The starting design is an antibody Fv, a heavy chain variable domain (HC) paired with a light chain variable domain (LC), placed against a calcium-binding protein from Bacillaceae. Every structure and every binding effect described here is computed; none has been measured.

The target sequence, which may be one domain of a larger protein: MLNITKDLTDEFDIGRNWISIIQESVTFPFKAEVGDWQEWGSPVQEGDQVKVHRIDDFYDNLYGLIVNTRLGRKKYHLPLVDLEPIDLSKEQAAVIDDYKVWFSNR

The starting design, both chains: VH: QVQLVQSGAEVKKPGASVKVSCKASGYTLIGYRIHWVRQAPGQGLEWMGWIIFKFDLKNYTQMFQGRVTMTRDTSISTAYMEVSRLRSDDTAVYYCARQDIFVSYPSPMDVWGKGTTVTVSS VL: QSALTQPPSASGSPGQSVTISCTGTSSDIGKYKYVSWYQQHPGKAPKLMIYEVSKRPSGVPDRFSGSKSGNTASLTVSGLQAEDEADYYCSSLVGRTQIVFGGGTKLTVL

A model of the two together, with the target as the first chain:
Amino acid sequence: MLNITKDLTDEFDIGRNWISIIQESVTFPFKAEVGDWQEWGSPVQEGDQVKVHRIDDFYDNLYGLIVNTRLGRKKYHLPLVDLEPIDLSKEQAAVIDDYKVWFSNR
Amino acid sequence: QVQLVQSGAEVKKPGASVKVSCKASGYTLIGYRIHWVRQAPGQGLEWMGWIIFKFDLKNYTQMFQGRVTMTRDTSISTAYMEVSRLRSDDTAVYYCARQDIFVSYPSPMDVWGKGTTVTVSS
Amino acid sequence: QSALTQPPSASGSPGQSVTISCTGTSSDIGKYKYVSWYQQHPGKAPKLMIYEVSKRPSGVPDRFSGSKSGNTASLTVSGLQAEDEADYYCSSLVGRTQIVFGGGTKLTVL
């Protein structure tokens, strides 16, 4: 497997490559806690537990990767960087953490 | 010519609501974040928030205290901004502006609508 | 509530250079590459002149240039022309998701 940032100079291309890495490495669905997230009037609040069902084929240059989640019966699109996995293996959680480190330093 | 076409001027009474539209002319906004910025008479630019057009994912400035709602309709390439419980100090020109998200950060607000004048008077 | 500080006015004669400052903090100008400058003529929408501190979009003359040092960004307009008379606003990212504007500078061409 090529290094996820090797030979890639465009943030957009690198971000989309993370989609493939995470889809191949992380078991969906998984539970996560919403971290430092605040949208005025949002039904999703910091500390809520969501079920993460899949990652969208989409990279936003400010929020990064977007995941499809459920809070109860309601569906929400949330930035992956704002979620803390709570039922992934140590190895799978590390993949998410590696993504977050790359995104913070992009 | 790439344009954002905004709805026409509005005159409202205090306590009412106003909903301003912002439509891409002849193209889709799927790859864009839409910002809303207002400017009171004789004043500077004030950022209100944005919406990622593809998703119902949005971010507002806190100063509006839950009075602002940003939405969109992907089928007609139109973003909306609604201000409720209008006050006289909400009198301003309201602009929409787009930001390309399919390019490397930091991308700018490169195309602006011409503005929608909202006048709140009793 | 971090406003960026700009001088309220600036002036120059045709052909001269004028520099407009935009002072922020280590949490905005000092931290982010998202630093932009907008020109606004009376009754018109803002127009992007500079982005990413110093880049010019297509169609903006190279006499418009931008820079930053520490917590201060600068817009320099060289070869000043009558059409440059306008209001100028800087902007920056604050935190991950917030945008802040400067108070604006009225540029007068004498």

Residues are numbered sequentially along each chain as shown, not by an antibody numbering scheme.

In the starting model HC does most of the work, sitting on a surface built largely from target loops. In CDR-H1, HC Arg33 forms a salt bridge with the target's Asp60 and covers Leu62. In CDR-H2, HC Trp50, Ile52 and Leu57 all meet the target's Tyr63, while HC Phe55 lies among Asp56, Phe58, Ile66 and His77. CDR-H3 runs along the target's Phe12, Phe58 and Asn61, with HC Ser104 hydrogen-bonded to Asp10 and to the backbone of Glu11. LC adds a smaller patch: Arg96 pairs with the target's Asp82, and Thr97 rests on Tyr63. Each variant below is compared with the parent, meaning the best design so far.

The first variant carries the mutation leucine 57 to methionine in HC, within CDR-H2. It is predicted to bind more tightly than the starting design and becomes the new parent. Leu57 touches the target's Trp37, Tyr63 and Pro79; Met57 keeps Tyr63 and Pro79, gives up Trp37, and reaches Ile66 and His77. On LC, Arg96 and Thr97 both pick up polar contacts with the target's Glu39. A likely reason is that a longer, unbranched side chain suits this spot better than a branched one.

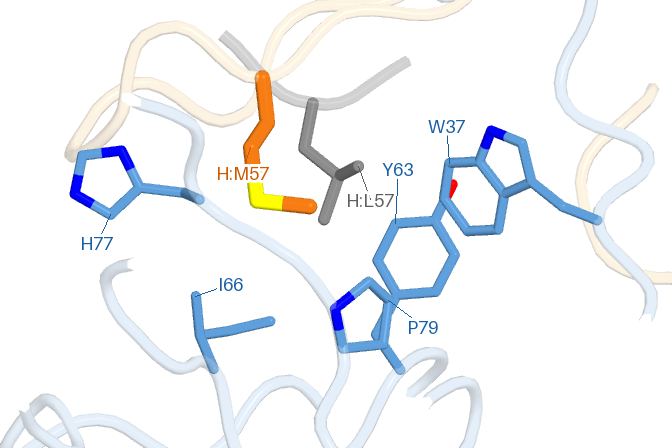
HC leucine 57 to methionine, old side chain in gray and new one in orange, with the target's Trp37, Tyr63, Ile66, His77 and Pro79 in blue. Dashes in these pictures mark polar contacts in a single prediction; the description keeps to bonds found in a majority of the models.

The next variant changes HC tryptophan 50 to arginine, also in CDR-H2. The calculation disfavors it, so the parent stays as it is. Trp50 lays its broad aromatic side chain against the target's Tyr63. Arg50 still meets Tyr63, but through a hydrogen bond instead, and the salt bridge between LC Arg96 and the target's Glu39 disappears. The loss of aromatic surface next to a tyrosine probably costs more than the new polar contact returns.

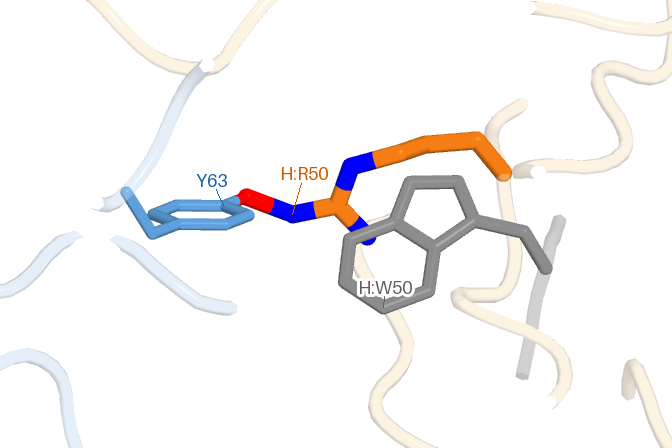
HC tryptophan 50 to arginine, beside the target's Tyr63.

In CDR-H3, phenylalanine 102 of HC is changed to glutamine. This mutation is expected to help, and the variant becomes the parent. Phe102 sits against two aromatic target residues, Phe12 and Phe58. Gln102 remains in contact with both and its side chain adds a hydrogen bond to the backbone of the target's Tyr59. Nearby, HC Ser104 regains a hydrogen bond to Asp10, while HC Asp100 loses its backbone hydrogen bond to Asn61. The gain plausibly comes from a side chain that can satisfy a polar backbone group without leaving the aromatic pair.

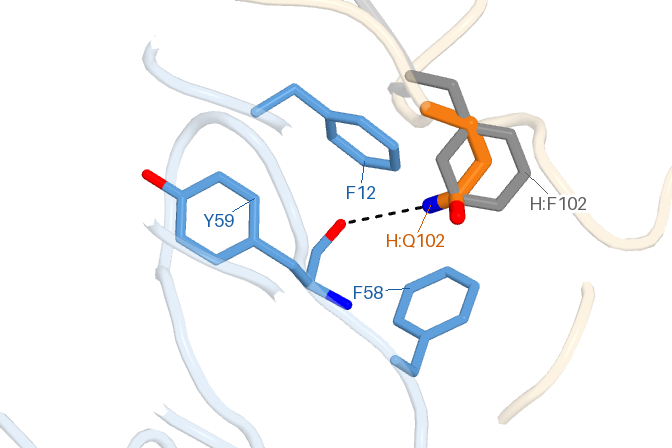
HC phenylalanine 102 to glutamine, with the target's Phe12, Phe58 and Tyr59.

Position 57 of HC is visited again, this time with methionine 57 to glutamine. The predicted effect is close to nil, and the parent is kept. The contacts, however, change completely: Met57 touches the target's Tyr63, Ile66, His77 and Pro79, whereas Gln57 turns to Trp40, resting on it and hydrogen-bonding to both its side chain and its backbone. It seems that polar contacts at Trp40 can roughly make up for the lost hydrophobic ones. Glutamine, like methionine, is long and unbranched.

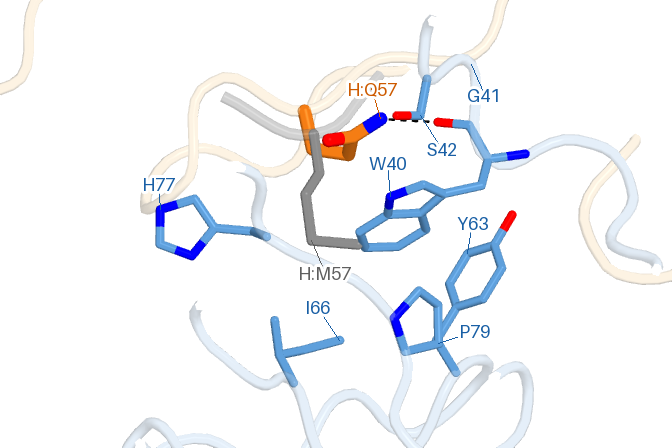
HC methionine 57 to glutamine, with the target's Trp40, Tyr63, Ile66, His77 and Pro79 among the residues drawn.

On LC, in CDR-L3, arginine 96 is changed to tyrosine. Binding is predicted to be much weaker, and the parent is unchanged. Arg96 forms salt bridges with two acidic target residues, Glu39 and Asp82, and also covers Tyr63. Tyr96 keeps Tyr63, adds Leu62 and hydrogen-bonds to the Leu62 backbone, but it carries no positive charge. Leaving two acids without their partner is the likeliest explanation for so large a drop.

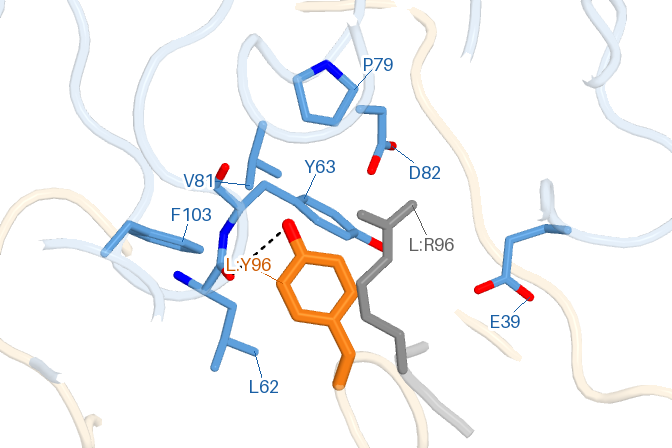
LC arginine 96 to tyrosine, with the target's Glu39, Leu62, Tyr63 and Asp82 among the residues drawn.

Two HC mutations come together in the following variant: arginine 33 to lysine in CDR-H1 and lysine 58 to glycine in CDR-H2. The pair is strongly disfavored by the calculation, and the parent stays. Lys33 keeps the salt bridge with the target's Asp60 but no longer covers Leu62. Lys58 has no lasting contact with the target in the parent, and Gly58 only grazes Glu39. Other contacts go too, including the one between HC Met57 and His77 and the hydrogen bond from HC Ser104 to the Phe12 backbone. With both positions altered at once, the harm cannot be assigned to either.

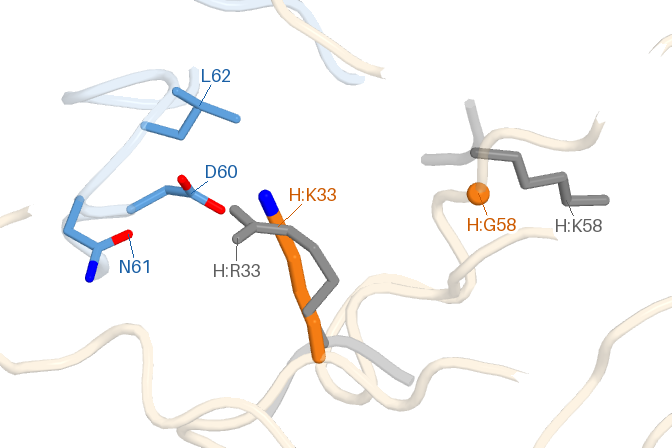
HC arginine 33 to lysine and lysine 58 to glycine, with the target's Asp60, Asn61 and Leu62.

Next, aspartate 100 of HC, in CDR-H3, becomes serine. The calculation sees practically no difference from the parent, which is retained. Asp100 makes only marginal contact with the target's Asn61, and so does Ser100. Around it, HC Arg33 gains a hydrogen bond to Asn61 and HC Trp50 reaches Leu62, while HC Ile101 moves off Asn61. A side chain with so little contact probably has little to lose.

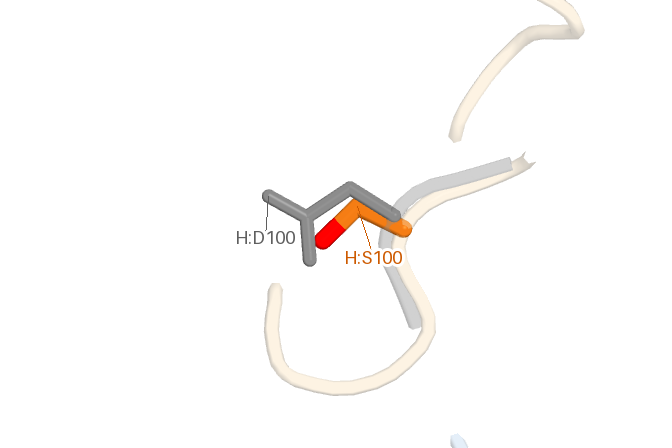
HC aspartate 100 to serine, with no target residue close enough to be drawn.

A few residues along the same loop, serine 107 of HC is changed to asparagine. This is predicted to impair binding, so the parent carries on unaltered. Ser107 hydrogen-bonds to the target's Asn61; the larger Asn107 has no stable contact with the target at all. HC Ile101 also loses Asn61, and HC Tyr105 loses its backbone hydrogen bond to Glu11. Asparagine can hydrogen-bond as well as serine can, so its extra size is the more likely problem.

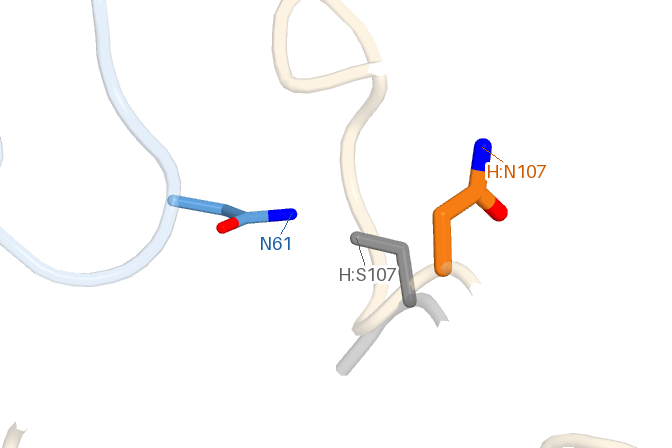
HC serine 107 to asparagine, beside the target's Asn61.

The variant after that pairs one mutation on each chain: isoleucine 52 to valine in CDR-H2 of HC, and threonine 97 to tyrosine in CDR-L3 of LC. Together they are predicted to improve binding, and both pass into the new parent. Val52 still rests on the target's Tyr63 but leaves Phe58. Thr97 contacts Glu39 and Tyr63; Tyr97 gives up Glu39, stays on Tyr63 and hydrogen-bonds to Asp82. HC Trp50 now covers Leu62 and hydrogen-bonds to Tyr63, while LC Arg96 no longer rests on Tyr63. Because the two are tested only as a pair, the improvement belongs to the pair.

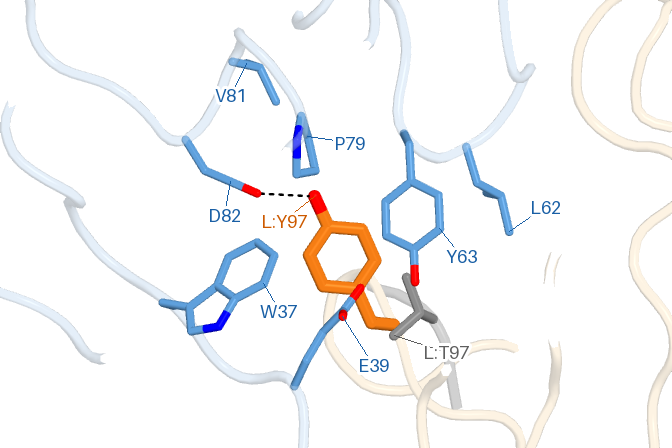
HC isoleucine 52 to valine and LC threonine 97 to tyrosine tested together, shown around LC position 97 with the target's Glu39, Leu62, Tyr63 and Asp82 among the residues drawn.

Back in CDR-H3, serine 104 of HC is changed to phenylalanine. The mutation is expected to hurt badly, and the parent is kept. Ser104 is small and well connected: it hydrogen-bonds to the target's Asp10 and to the Phe12 backbone, and it touches Glu11. Phe104 retains only Glu11. A bulky, nonpolar ring is a poor substitute for a small hydroxyl side chain beside acidic residues, which probably accounts for the loss.

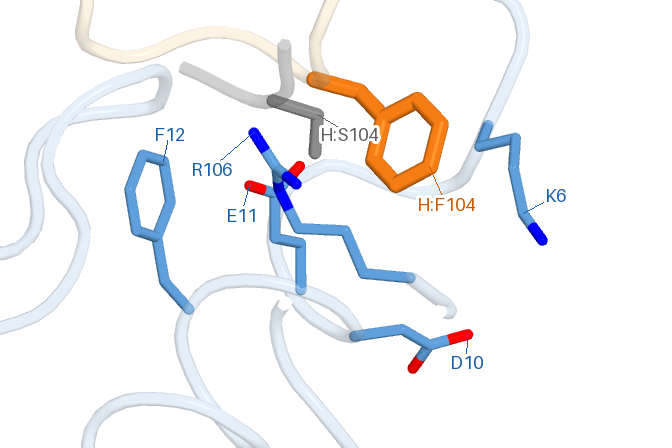
HC serine 104 to phenylalanine, with the target's Asp10, Glu11, Phe12 and Arg106 among the residues drawn.

At the neighboring position, tyrosine 105 of HC becomes phenylalanine. Predicted binding is about level with the parent, which remains in place. Both side chains lie against the target's Asn61 and Leu62, and in both cases the residue's own backbone hydrogen-bonds to Glu11. Only the contact with Arg106 is lost. The aromatic ring is common to both, so the hydroxyl group appears to matter little here.

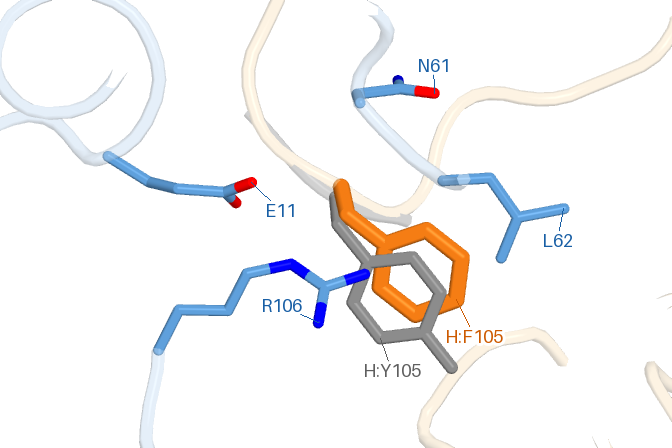
HC tyrosine 105 to phenylalanine, with the target's Glu11, Asn61, Leu62 and Arg106.

Serine 104 of HC is now changed to tyrosine. This variant is predicted to bind more weakly, and the parent does not change. As with phenylalanine, only the contact with the target's Glu11 survives; the hydrogen bonds to Asp10 and to the Phe12 backbone are gone. Tyrosine does have a hydroxyl group, yet it restores neither bond, so the size of the side chain is the likely obstacle.

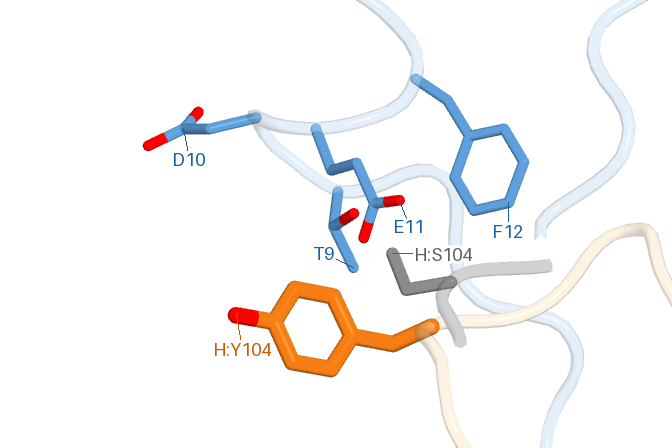
HC serine 104 to tyrosine, with the target's Thr9, Asp10, Glu11 and Phe12.

In CDR-H2, phenylalanine 55 of HC is replaced by leucine. The calculation disfavors this by a wide margin, leaving the parent as it was. The contacts at the position do not explain why, since Phe55 and Leu55 touch the same four target residues: Asp56, Phe58, Ile66 and His77. Farther off, HC Trp50 loses both Leu62 and its hydrogen bond to Tyr63. One possible reason is that leucine, smaller and without an aromatic ring, fills this pocket less well.

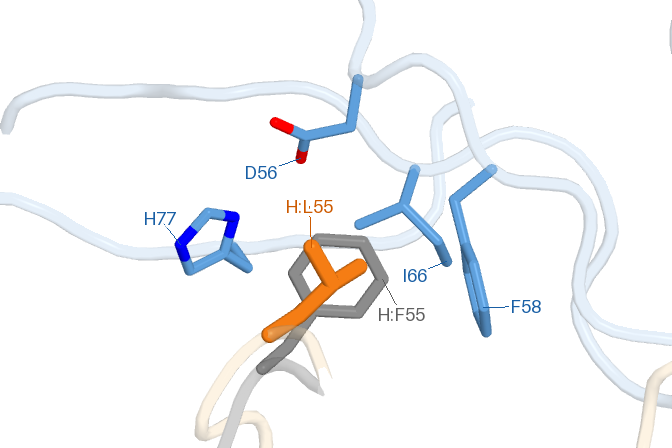
HC phenylalanine 55 to leucine, with the target's Asp56, Phe58, Ile66 and His77.

Another double variant combines arginine 33 to lysine with tyrosine 105 to glutamine, both in HC. It is predicted to bind far more weakly, and the parent stands. In the parent, Arg33 pairs with the target's Asp60 and covers Leu62, while Tyr105 lies on Asn61, Leu62 and Arg106. For the variant, the model does not settle on a reliable placement, so there are no new contacts to interpret and no way to divide the blame.

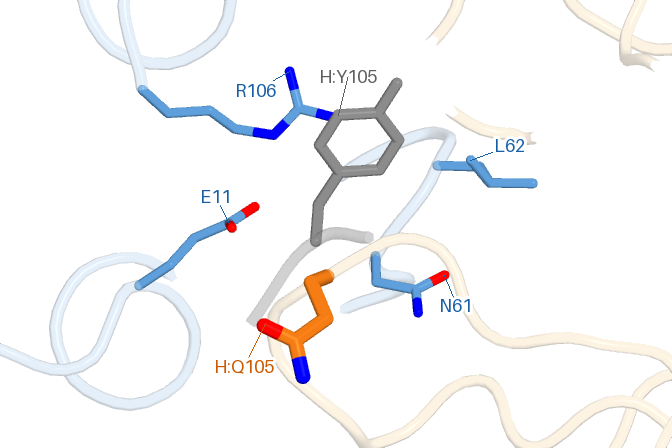
HC tyrosine 105 to glutamine, from the variant that also carries arginine 33 to lysine, with the target's Glu11, Asn61, Leu62 and Arg106.

Arginine 33 to lysine is then tried in HC by itself. A large loss of binding is predicted once more, and the parent is retained. Again the modelled complex has no dependable arrangement, so the new contacts are unknown. This single mutation is evidently enough to produce a large predicted loss. Lysine keeps the positive charge, which suggests that charge alone is not sufficient and that arginine's larger, flatter head group matters beside Asp60 and Leu62.

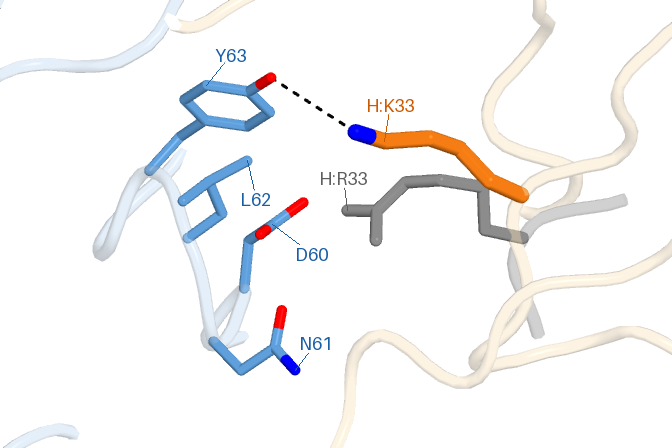
HC arginine 33 to lysine alone, with the target's Asp60, Asn61, Leu62 and Tyr63.

One more pair falls in CDR-H3 of HC: isoleucine 101 to leucine and glutamine 102 to valine. The calculation puts this variant far below the parent, which is not replaced. Leu101 keeps the target's Phe58 and Asp60, and its backbone hydrogen bond with Asn61, but loses side-chain packing there. Val102 still touches Phe12 and Phe58 but cannot make glutamine's hydrogen bond to the Tyr59 backbone. That lost bond may contribute, though the two mutations are not separated.

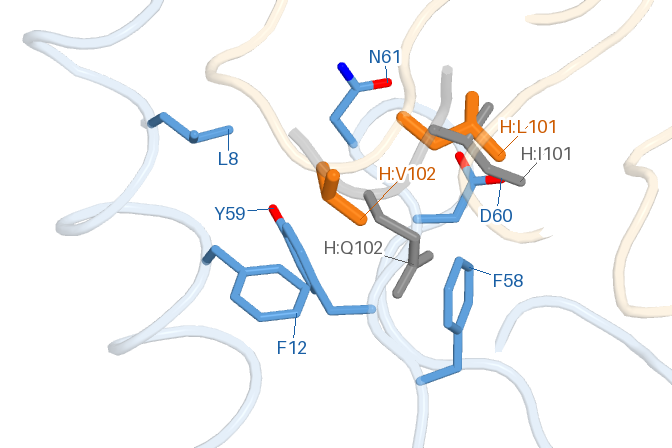
HC isoleucine 101 to leucine and glutamine 102 to valine, with the target's Phe12, Phe58, Tyr59, Asp60 and Asn61 among the residues drawn.

The best design overall is therefore the parent that has stood since the valine 52 and tyrosine 97 pair. It differs from the starting design by four mutations: isoleucine 52 to valine, leucine 57 to methionine and phenylalanine 102 to glutamine in HC, and threonine 97 to tyrosine in LC. It is predicted to bind far more tightly than the starting design.

The final design, both chains: VH: QVQLVQSGAEVKKPGASVKVSCKASGYTLIGYRIHWVRQAPGQGLEWMGWIVFKFDMKNYTQMFQGRVTMTRDTSISTAYMEVSRLRSDDTAVYYCARQDIQVSYPSPMDVWGKGTTVTVSS VL: QSALTQPPSASGSPGQSVTISCTGTSSDIGKYKYVSWYQQHPGKAPKLMIYEVSKRPSGVPDRFSGSKSGNTASLTVSGLQAEDEADYYCSSLVGRYQIVFGGGTKLTVL

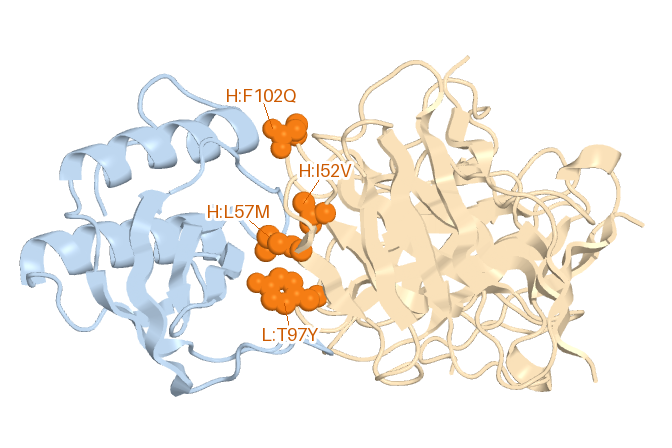
The whole final complex, with the target in pale blue, the binder in pale orange, and the side chains that differ from the start as orange spheres.

Taken together, the predictions favor a binder that meets this target with a few well-placed charges, a band of aromatic and hydrophobic side chains, and small polar residues where space seems short. The clearest requirement is arginine at HC 33, facing the target's Asp60 and Leu62: lysine is heavily disfavored there even on its own. Arginine at LC 96 also looks important, because its charge answers nearby acids, Asp82 above all, and tyrosine does not replace it.

Around the target's Tyr63, Phe58, Ile66 and His77, the predictions favor keeping tryptophan at HC 50 and phenylalanine at HC 55. Position 57 of HC is more tolerant: methionine is preferred to leucine, but glutamine does about as well as methionine by using Trp40. At HC 102, glutamine is favored over phenylalanine, apparently because it joins contact with Phe12 and Phe58 to a hydrogen bond with the Tyr59 backbone. Valine there fails only in company with leucine 101, so neither change can be judged alone.

Serine is the better choice at HC 104 and HC 107. Large aromatic residues at 104 give up the contacts with Asp10 and the Phe12 backbone, and asparagine at 107 loses Asn61. HC 105 accepts tyrosine or phenylalanine equally; glutamine was seen only alongside the damaging lysine 33, so its own effect is unknown. HC 100 seems free to vary, at least between aspartate and serine. Valine at HC 52 and tyrosine at LC 97 are favored as a pair, with their separate shares unresolved, and the effect of glycine at HC 58 is likewise hidden behind lysine 33.

What the predictions advise against is trading arginine for lysine at HC 33, removing the charge at LC 96, giving up aromatic side chains at HC 50 or 55, and crowding the small serines of CDR-H3.